# Side-chain swaps in an antibody Fv against an Aquabacterium DUF4936 protein

The starting design is an antibody Fv that sits across helices and neighboring loops of a DUF4936 family protein from Aquabacterium. All structures and outcomes here are computed predictions, and none comes from an experiment.

Target sequence: MRSLYVYYKVEPAQADALREAVYRWHQGLRNDMPGLVAALHQRADTAVPGPLTWMETYHFNGHPSAQAWAAFEQLLEAQAAGLPPGILGPRHVERFDRLHAARNHD

Starting design: VH: QVQLVQSGAEVKKPGASVKVSCKASGYTIRFYFIEWVRQAPRQGLEWMGEILHLIGVARLNQKFKDRVTMTRDTSTSTVYMELSSLRSEDTAVYYCARQDILSPMEYWGQGTLVTVSS VL: DIVMTQTPLSLSVTPGQPASISCRSSQSLDDTDGVSYLYWYLHKPGQPPQLLIYEGSNRASGVPDRFSGSGSGTDFTLKISRVEAEDVGVYYCMQAYSFRITFGGGTKVEIK

In silico complex, binder last:
Amino acid sequence: MRSLYVYYKVEPAQADALREAVYRWHQGLRNDMPGLVAALHQRADTAVPGPLTWMETYHFNGHPSAQAWAAFEQLLEAQAAGLPPGILGPRHVERFDRLHAARNHD
Amino acid sequence: QVQLVQSGAEVKKPGASVKVSCKASGYTIRFYFIEWVRQAPRQGLEWMGEILHLIGVARLNQKFKDRVTMTRDTSTSTVYMELSSLRSEDTAVYYCARQDILSPMEYWGQGTLVTVSS
Amino acid sequence: DIVMTQTPLSLSVTPGQPASISCRSSQSLDDTDGVSYLYWYLHKPGQPPQLLIYEGSNRASGVPDRFSGSGSGTDFTLKISRVEAEDVGVYYCMQAYSFRITFGGGTKVEIK
Repeated sequence: MRSLYVYYKVEPAQADALREAVYRWHQGLRNDMPGLVAALHQRADTAVPGPLTWMETYHFNGHPSAQAWAAFEQLLEAQAAGLPPGILGPRHVERFDRLHAARNHD
Repeated sequence: QVQLVQSGAEVKKPGASVKVSCKASGYTIRFYFIEWVRQAPRQGLEWMGEILHLIGVARLNQKFKDRVTMTRDTSTSTVYMELSSLRSEDTAVYYCARQDILSPMEYWGQGTLVTVSS
Repeated sequence: DIVMTQTPLSLSVTPGQPASISCRSSQSLDDTDGVSYLYWYLHKPGQPPQLLIYEGSNRASGVPDRFSGSGSGTDFTLKISRVEAEDVGVYYCMQAYSFRITFGGGTKVEIK
């Protein structure tokens, strides 16, 4: 199944406010979308001083159609424009389809 | 409980337009599509297009793209399908149905009969 | 567009007997996890379509267990183990694999 990864650089001085905004944004997305799993990560070994690297991760407990995924990405792009400042440069989007089939553990 | 209520039956002349409404209620999840499906007399079901309610983006069946407009009003949880340049073959029952991110069209409106005659 | 072909076009069934409806798609409806984006609907006159089966084989809420869906890839089957009077109507398969939803041509089921 598909997972979406969105990553970008972040200005450290604005990171706390931006993190709170993303947290609230993800809570709203979960309320609007059954089965959404959304998380925000920071790259663990960032050189200092320097920009942070963050990654948003998204998947669903279920199987959205290709149409549903395209609409979700469009929503993410539209809503991300309303985030407070702190993102440096573009938001990069990567799409991965799971190659390994689900395993039975019986 | 989820409910979709459509506007009432309409009688139109060829060349006119019709605008059918579909009001959603009882649903707390806001990320959903409204699909439009029609059935002409003695014909099968035909998908006309869809609109993502939350941001108003529509995707149309190419057969209808020049004659169909889909819009929405988030304050009333209502979507609209407008079919222009009506022909006698557009006589049909028009249904709206809701599709979620993970769910098929499970909830359907009651249908709207549109009759196109001279 | 993914073409959906249903057979037969109509069935006339003695009450209490089984019925079987076939649906073929012009391409596979399966994702990499093996989930089929294939759905079955019953459309009765004067009522909206009713979802019976989702994702190939799962019964929708409130659908009796006499209805079962099976198949994968391009070949799918809806079975009714014992046809009852309330089962009369037109049955449609539908795919939601692609960006454009398409329906099969329908199978009319009647009681003899």

Numbering is sequential along each chain, without an antibody scheme. Heavy-chain CDR-H1 and CDR-H2 cover target D32 to P34 and the helix face from Q67 to L75, while CDR-H3 rests around target F60 and P64. The light-chain loops reach target H63 through A70, along with M1 and R98.

## Trial 1: Heavy-chain F33R

Heavy-chain F33, in CDR-H1, lies against target A68 and A71. Predicted binding under F33R is preserved, so the starting design remains the current lead.

Arginine touches the same alanines, and its long hydrocarbon stem may stand in for the ring. Nearby, heavy-chain I55 reaches target A78, while heavy-chain F31 loses target F72.

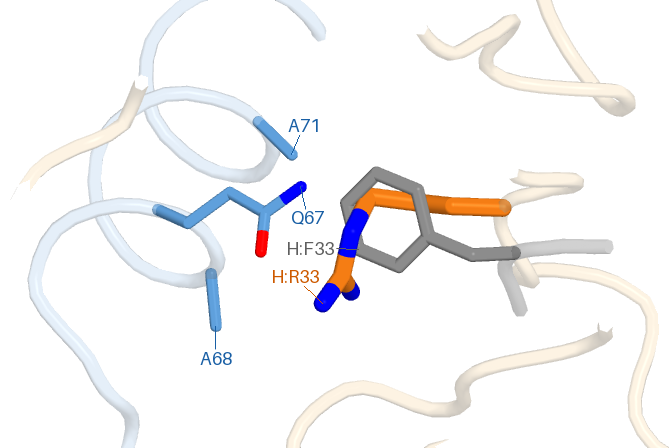
Heavy-chain F33R, with the old side chain gray, the new one orange, and target Q67, A68 and A71 blue. Throughout, dashed lines are the polar contacts of just the one model drawn; the text follows the consensus of the predictions, so the two can differ.

## Trial 2: Light-chain V35H

Light-chain V35, in CDR-L1, touches target H63. Relative to the current lead, V35H gives an equivalent predicted binder and is not kept.

Histidine adds a hydrogen bond to H63, and heavy-chain R59 forms others with target Q74 and the A70 backbone. Losses may offset these gains, since light-chain D33 leaves target H63 and light-chain F99 leaves target Q67.

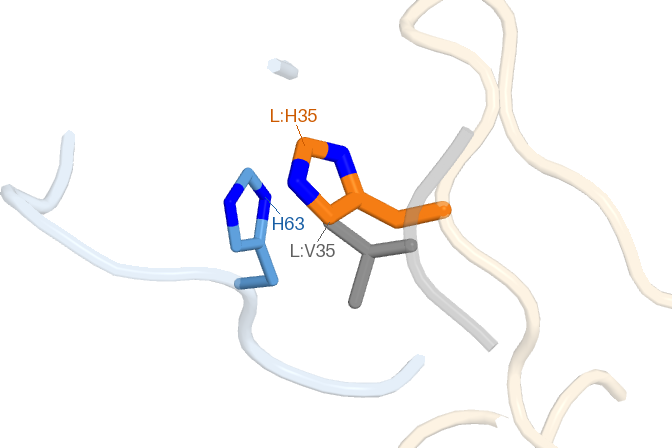
Light-chain V35H beside target H63.

## Trial 3: Light-chain V35L

The same valine against target H63 now becomes leucine. Carrying V35L, the Fv is expected to bind more weakly than the current lead, so valine stays.

The variant cannot be placed reliably, which leaves its contacts unknown. Because the larger histidine is tolerated, leucine's shape or lack of polarity is a likelier problem than size alone.

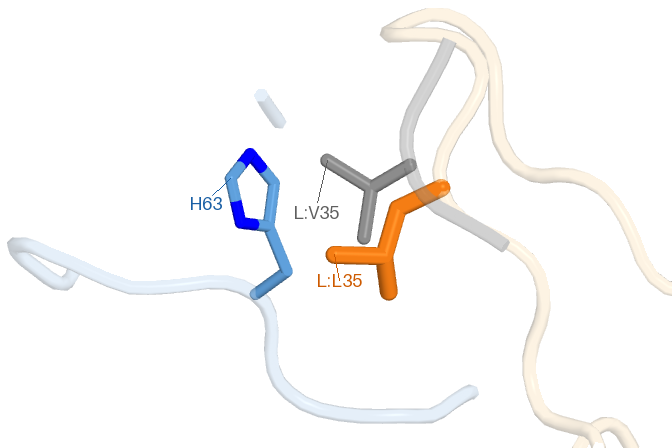
Light-chain V35L with target H63.

## Trial 4: Heavy-chain R30K

Heavy-chain R30, in CDR-H1, rests on target D32 and forms a salt bridge with it. Modelled binding under R30K is essentially unchanged, and arginine is retained.

Lysine still touches D32 but makes no salt bridge. That particular pairing may add little, although this swap does not test removing the positive charge.

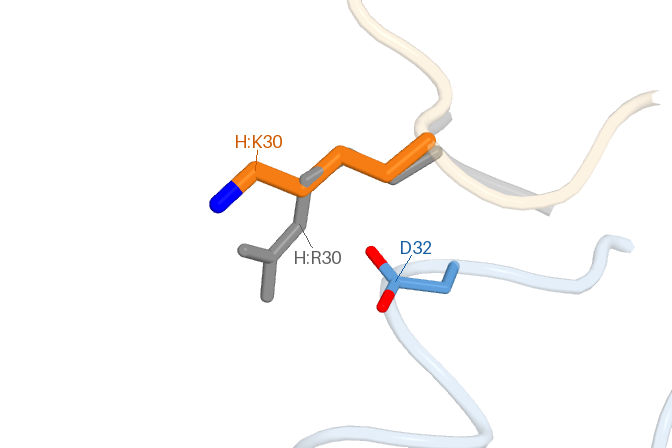
Heavy-chain R30K next to target D32.

## Trial 5: Light-chain I101Y

Light-chain I101, in CDR-L3, only grazes target Q67. Compared with the current lead, I101Y makes an equivalent binder in the prediction and is set aside.

Tyrosine lies against Q67 and hydrogen-bonds to it. Meanwhile, heavy-chain I101 loses target M33 and light-chain D33 loses target H63, which may cancel the benefit.

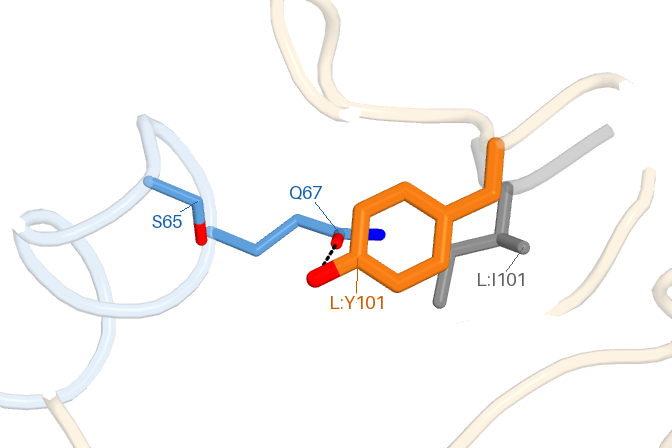
Light-chain I101Y with target S65 and Q67.

## Trial 6: Heavy-chain L102F

Heavy-chain L102, in CDR-H3, nestles against target F60, G62 and P64. With L102F, the Fv is predicted to be a weaker binder than the current lead, so leucine stays.

No dependable arrangement emerges for this complex. A rigid ring may be too bulky beside the target loop, but there are no contacts to confirm that.

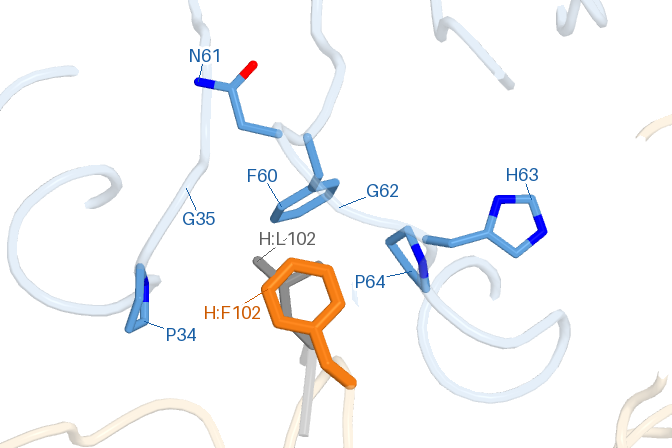
Heavy-chain L102F with target P34, G35 and F60 through P64.

## Trial 7: Light-chain F99L

Light-chain F99, in CDR-L3, covers target A66, Q67 and A70. Predicted binding under F99L is improved, and this variant becomes the current lead.

Leucine keeps only A66. Heavy-chain I29 also loses target D32, and light-chain D33 loses target H63. These losses do not explain the gain, though a smaller side chain might sit more comfortably against the helix.

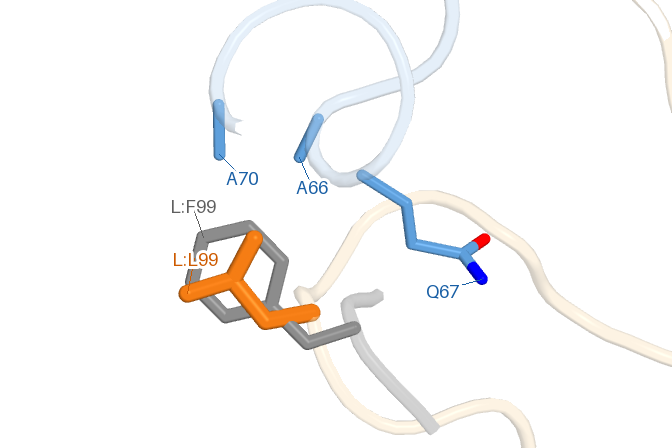
Light-chain F99L beside target A66, Q67 and A70.

## Trial 8: Heavy-chain I101D

Heavy-chain I101, in CDR-H3, sits among target M33, F60, P64 and A68. Relative to the current lead, I101D makes a far poorer predicted binder and is dropped.

The variant's placement is uncertain. The likely trouble is that aspartate removes hydrophobic surface and brings a charge to a nonpolar patch, where shedding its water would be costly.

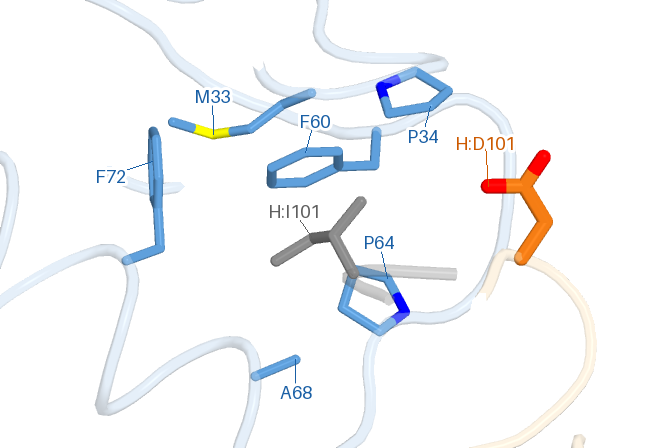
Heavy-chain I101D laid onto the earlier design's pose, with target M33, P34, F60, P64, A68 and F72.

## Trial 9: Heavy-chain I101L

The same isoleucine, in the same nonpolar patch, now becomes its isomer leucine. Carrying I101L, the Fv is expected to bind less tightly than the current lead, so isoleucine stays.

Leucine still touches target M33, F60, P64 and A68, but neighboring heavy-chain L102 loses F60. Hydrophobicity alone seems insufficient here, and the position of the branch may govern how the loop settles.

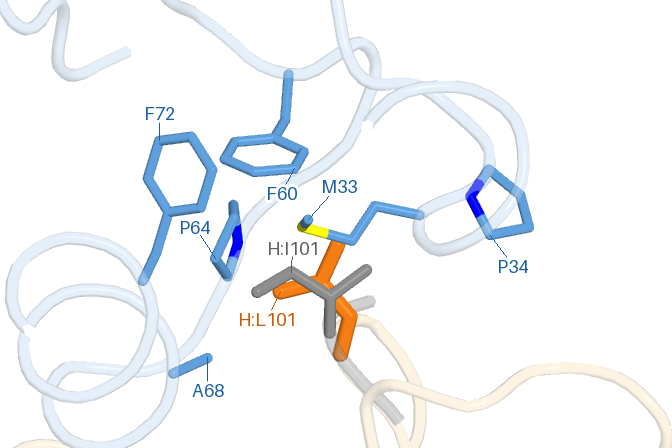
Heavy-chain I101L with target M33, P34, F60, P64, A68 and F72.

## Trial 10: Heavy-chain F33L

In the current lead, heavy-chain F33 contacts target Q67, A68 and A71. Computed binding under F33L is greatly improved, and the swap joins light-chain F99L in the current lead.

Leucine keeps Q67 and A71 but releases A68. Heavy-chain I29 regains target D32, and the light-chain S98 backbone hydrogen-bonds to target Q67. Hydrogen bonds from heavy-chain E50 to Q67 and from light-chain Y37 to the target P64 backbone disappear.

Since bulky phenylalanine and long arginine perform alike, the more compact leucine may let the helix seat better.

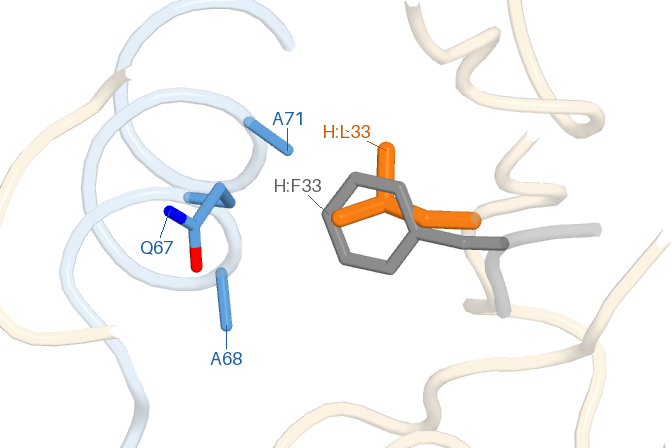
Heavy-chain F33L beside target Q67, A68 and A71.

## Trial 11: Heavy-chain I29Y

Heavy-chain I29, in CDR-H1, touches target D32 and P34. Relative to the current lead, I29Y makes a better predicted binder and is carried forward.

Tyrosine keeps those contacts and adds target M33. Heavy-chain R30 gains a backbone-to-backbone hydrogen bond with D32, and heavy-chain I101 and L102 reach P34, although heavy-chain F31 stops packing against D32. The broad ring plausibly helps both antibody loops close around this stretch.

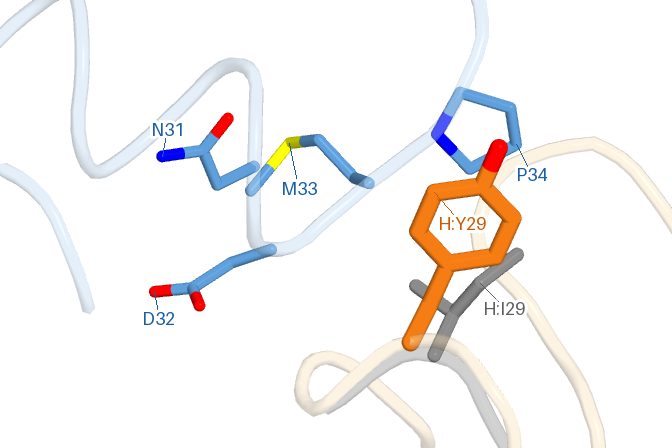
Heavy-chain I29Y with target N31, D32, M33 and P34.

## Trial 12: Light-chain S98V

Light-chain S98, in CDR-L3, hydrogen-bonds to target Q67 through its backbone. Predicted binding under S98V is preserved, and the current lead stands.

Valine makes the same bond, which does not need the serine hydroxyl. That probably explains the tolerance.

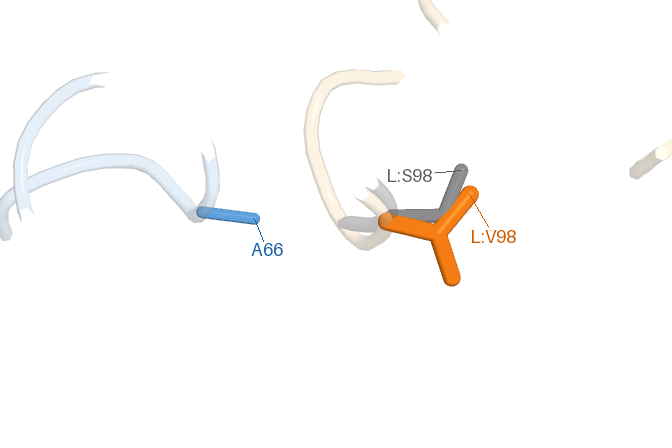
Light-chain S98V near target A66.

## Trial 13: Light-chain S98G

The same serine, with its backbone bonded to target Q67, now loses its side chain. Carrying S98G, the Fv is expected to bind about as well as the current lead, and serine stays.

Glycine keeps the bond too, again suggesting that the main chain does the work here.

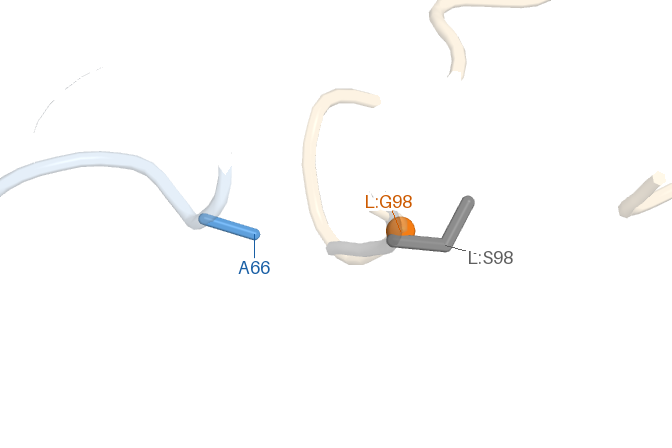
Light-chain S98G near target A66.

## Trial 14: Heavy-chain F31I

Heavy-chain F31, in CDR-H1, fits among target M33, A71, F72 and L75, and its backbone hydrogen-bonds to that of target D32. Against the current lead, F31I gives a much poorer predicted binder and is rejected.

Isoleucine touches D32, M33 and L75 but loses A71, F72 and the backbone bond. Heavy-chain I101 also loses target P34 and A68. The ring appears to span a gap between M33 and the helix that isoleucine cannot.

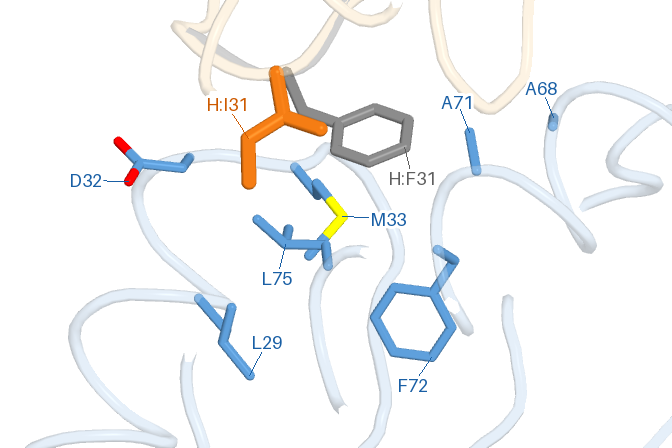
Heavy-chain F31I with target L29, D32, M33, A68, A71, F72 and L75.

## Trial 15: Light-chain D33L

Light-chain D33, in CDR-L1, touches target M1, hydrogen-bonds to its backbone and forms a salt bridge with target R98. Modelled binding under D33L is preserved, and the swap is not adopted.

Leucine gives up the polar bonds and lies against target M1, R98, L99 and H100. The wider packing may roughly repay that loss.

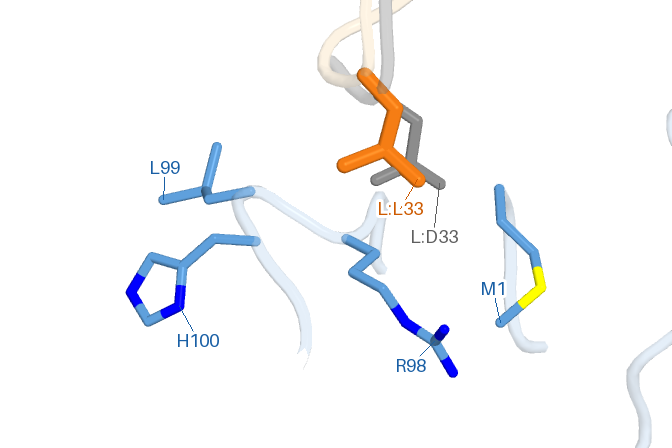
Light-chain D33L with target M1, R98, L99 and H100.

## The best design and what this target wants

The top-ranked design combines light-chain F99L with heavy-chain F33L and I29Y. It has a confidently modelled interface and is predicted to bind far better than the start.

Final design: VH: QVQLVQSGAEVKKPGASVKVSCKASGYTYRFYLIEWVRQAPRQGLEWMGEILHLIGVARLNQKFKDRVTMTRDTSTSTVYMELSSLRSEDTAVYYCARQDILSPMEYWGQGTLVTVSS VL: DIVMTQTPLSLSVTPGQPASISCRSSQSLDDTDGVSYLYWYLHKPGQPPQLLIYEGSNRASGVPDRFSGSGSGTDFTLKISRVEAEDVGVYYCMQAYSLRITFGGGTKVEIK

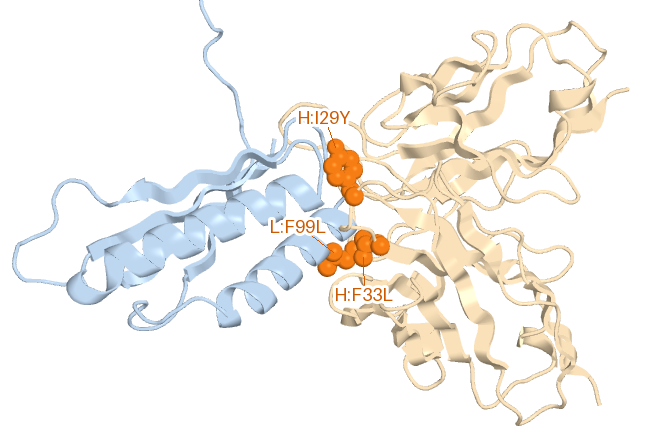
The whole final complex, with the target pale blue, the binder pale orange, and side chains that differ from the start as orange spheres.

The predictions favor a closely fitted hydrophobic center over target M33, P34, F60, P64 and the helix face from A68 to L75. Heavy-chain F31, I101 and L102 appear to carry it, calling for an aromatic ring, a beta-branched nonpolar side chain and a leucine, respectively. Tyrosine is favored at heavy-chain 29, while leucine beats phenylalanine at heavy-chain 33 and light-chain 99, where the binder meets the helix's alanines.

The predictions are more forgiving at light-chain 33, 98 and 101 and at heavy-chain 30, where the swaps tried change little even when a salt bridge goes or a hydrogen bond appears. They argue against aspartate or leucine at heavy-chain 101, isoleucine at heavy-chain 31, phenylalanine at heavy-chain 102 and leucine at light-chain 35.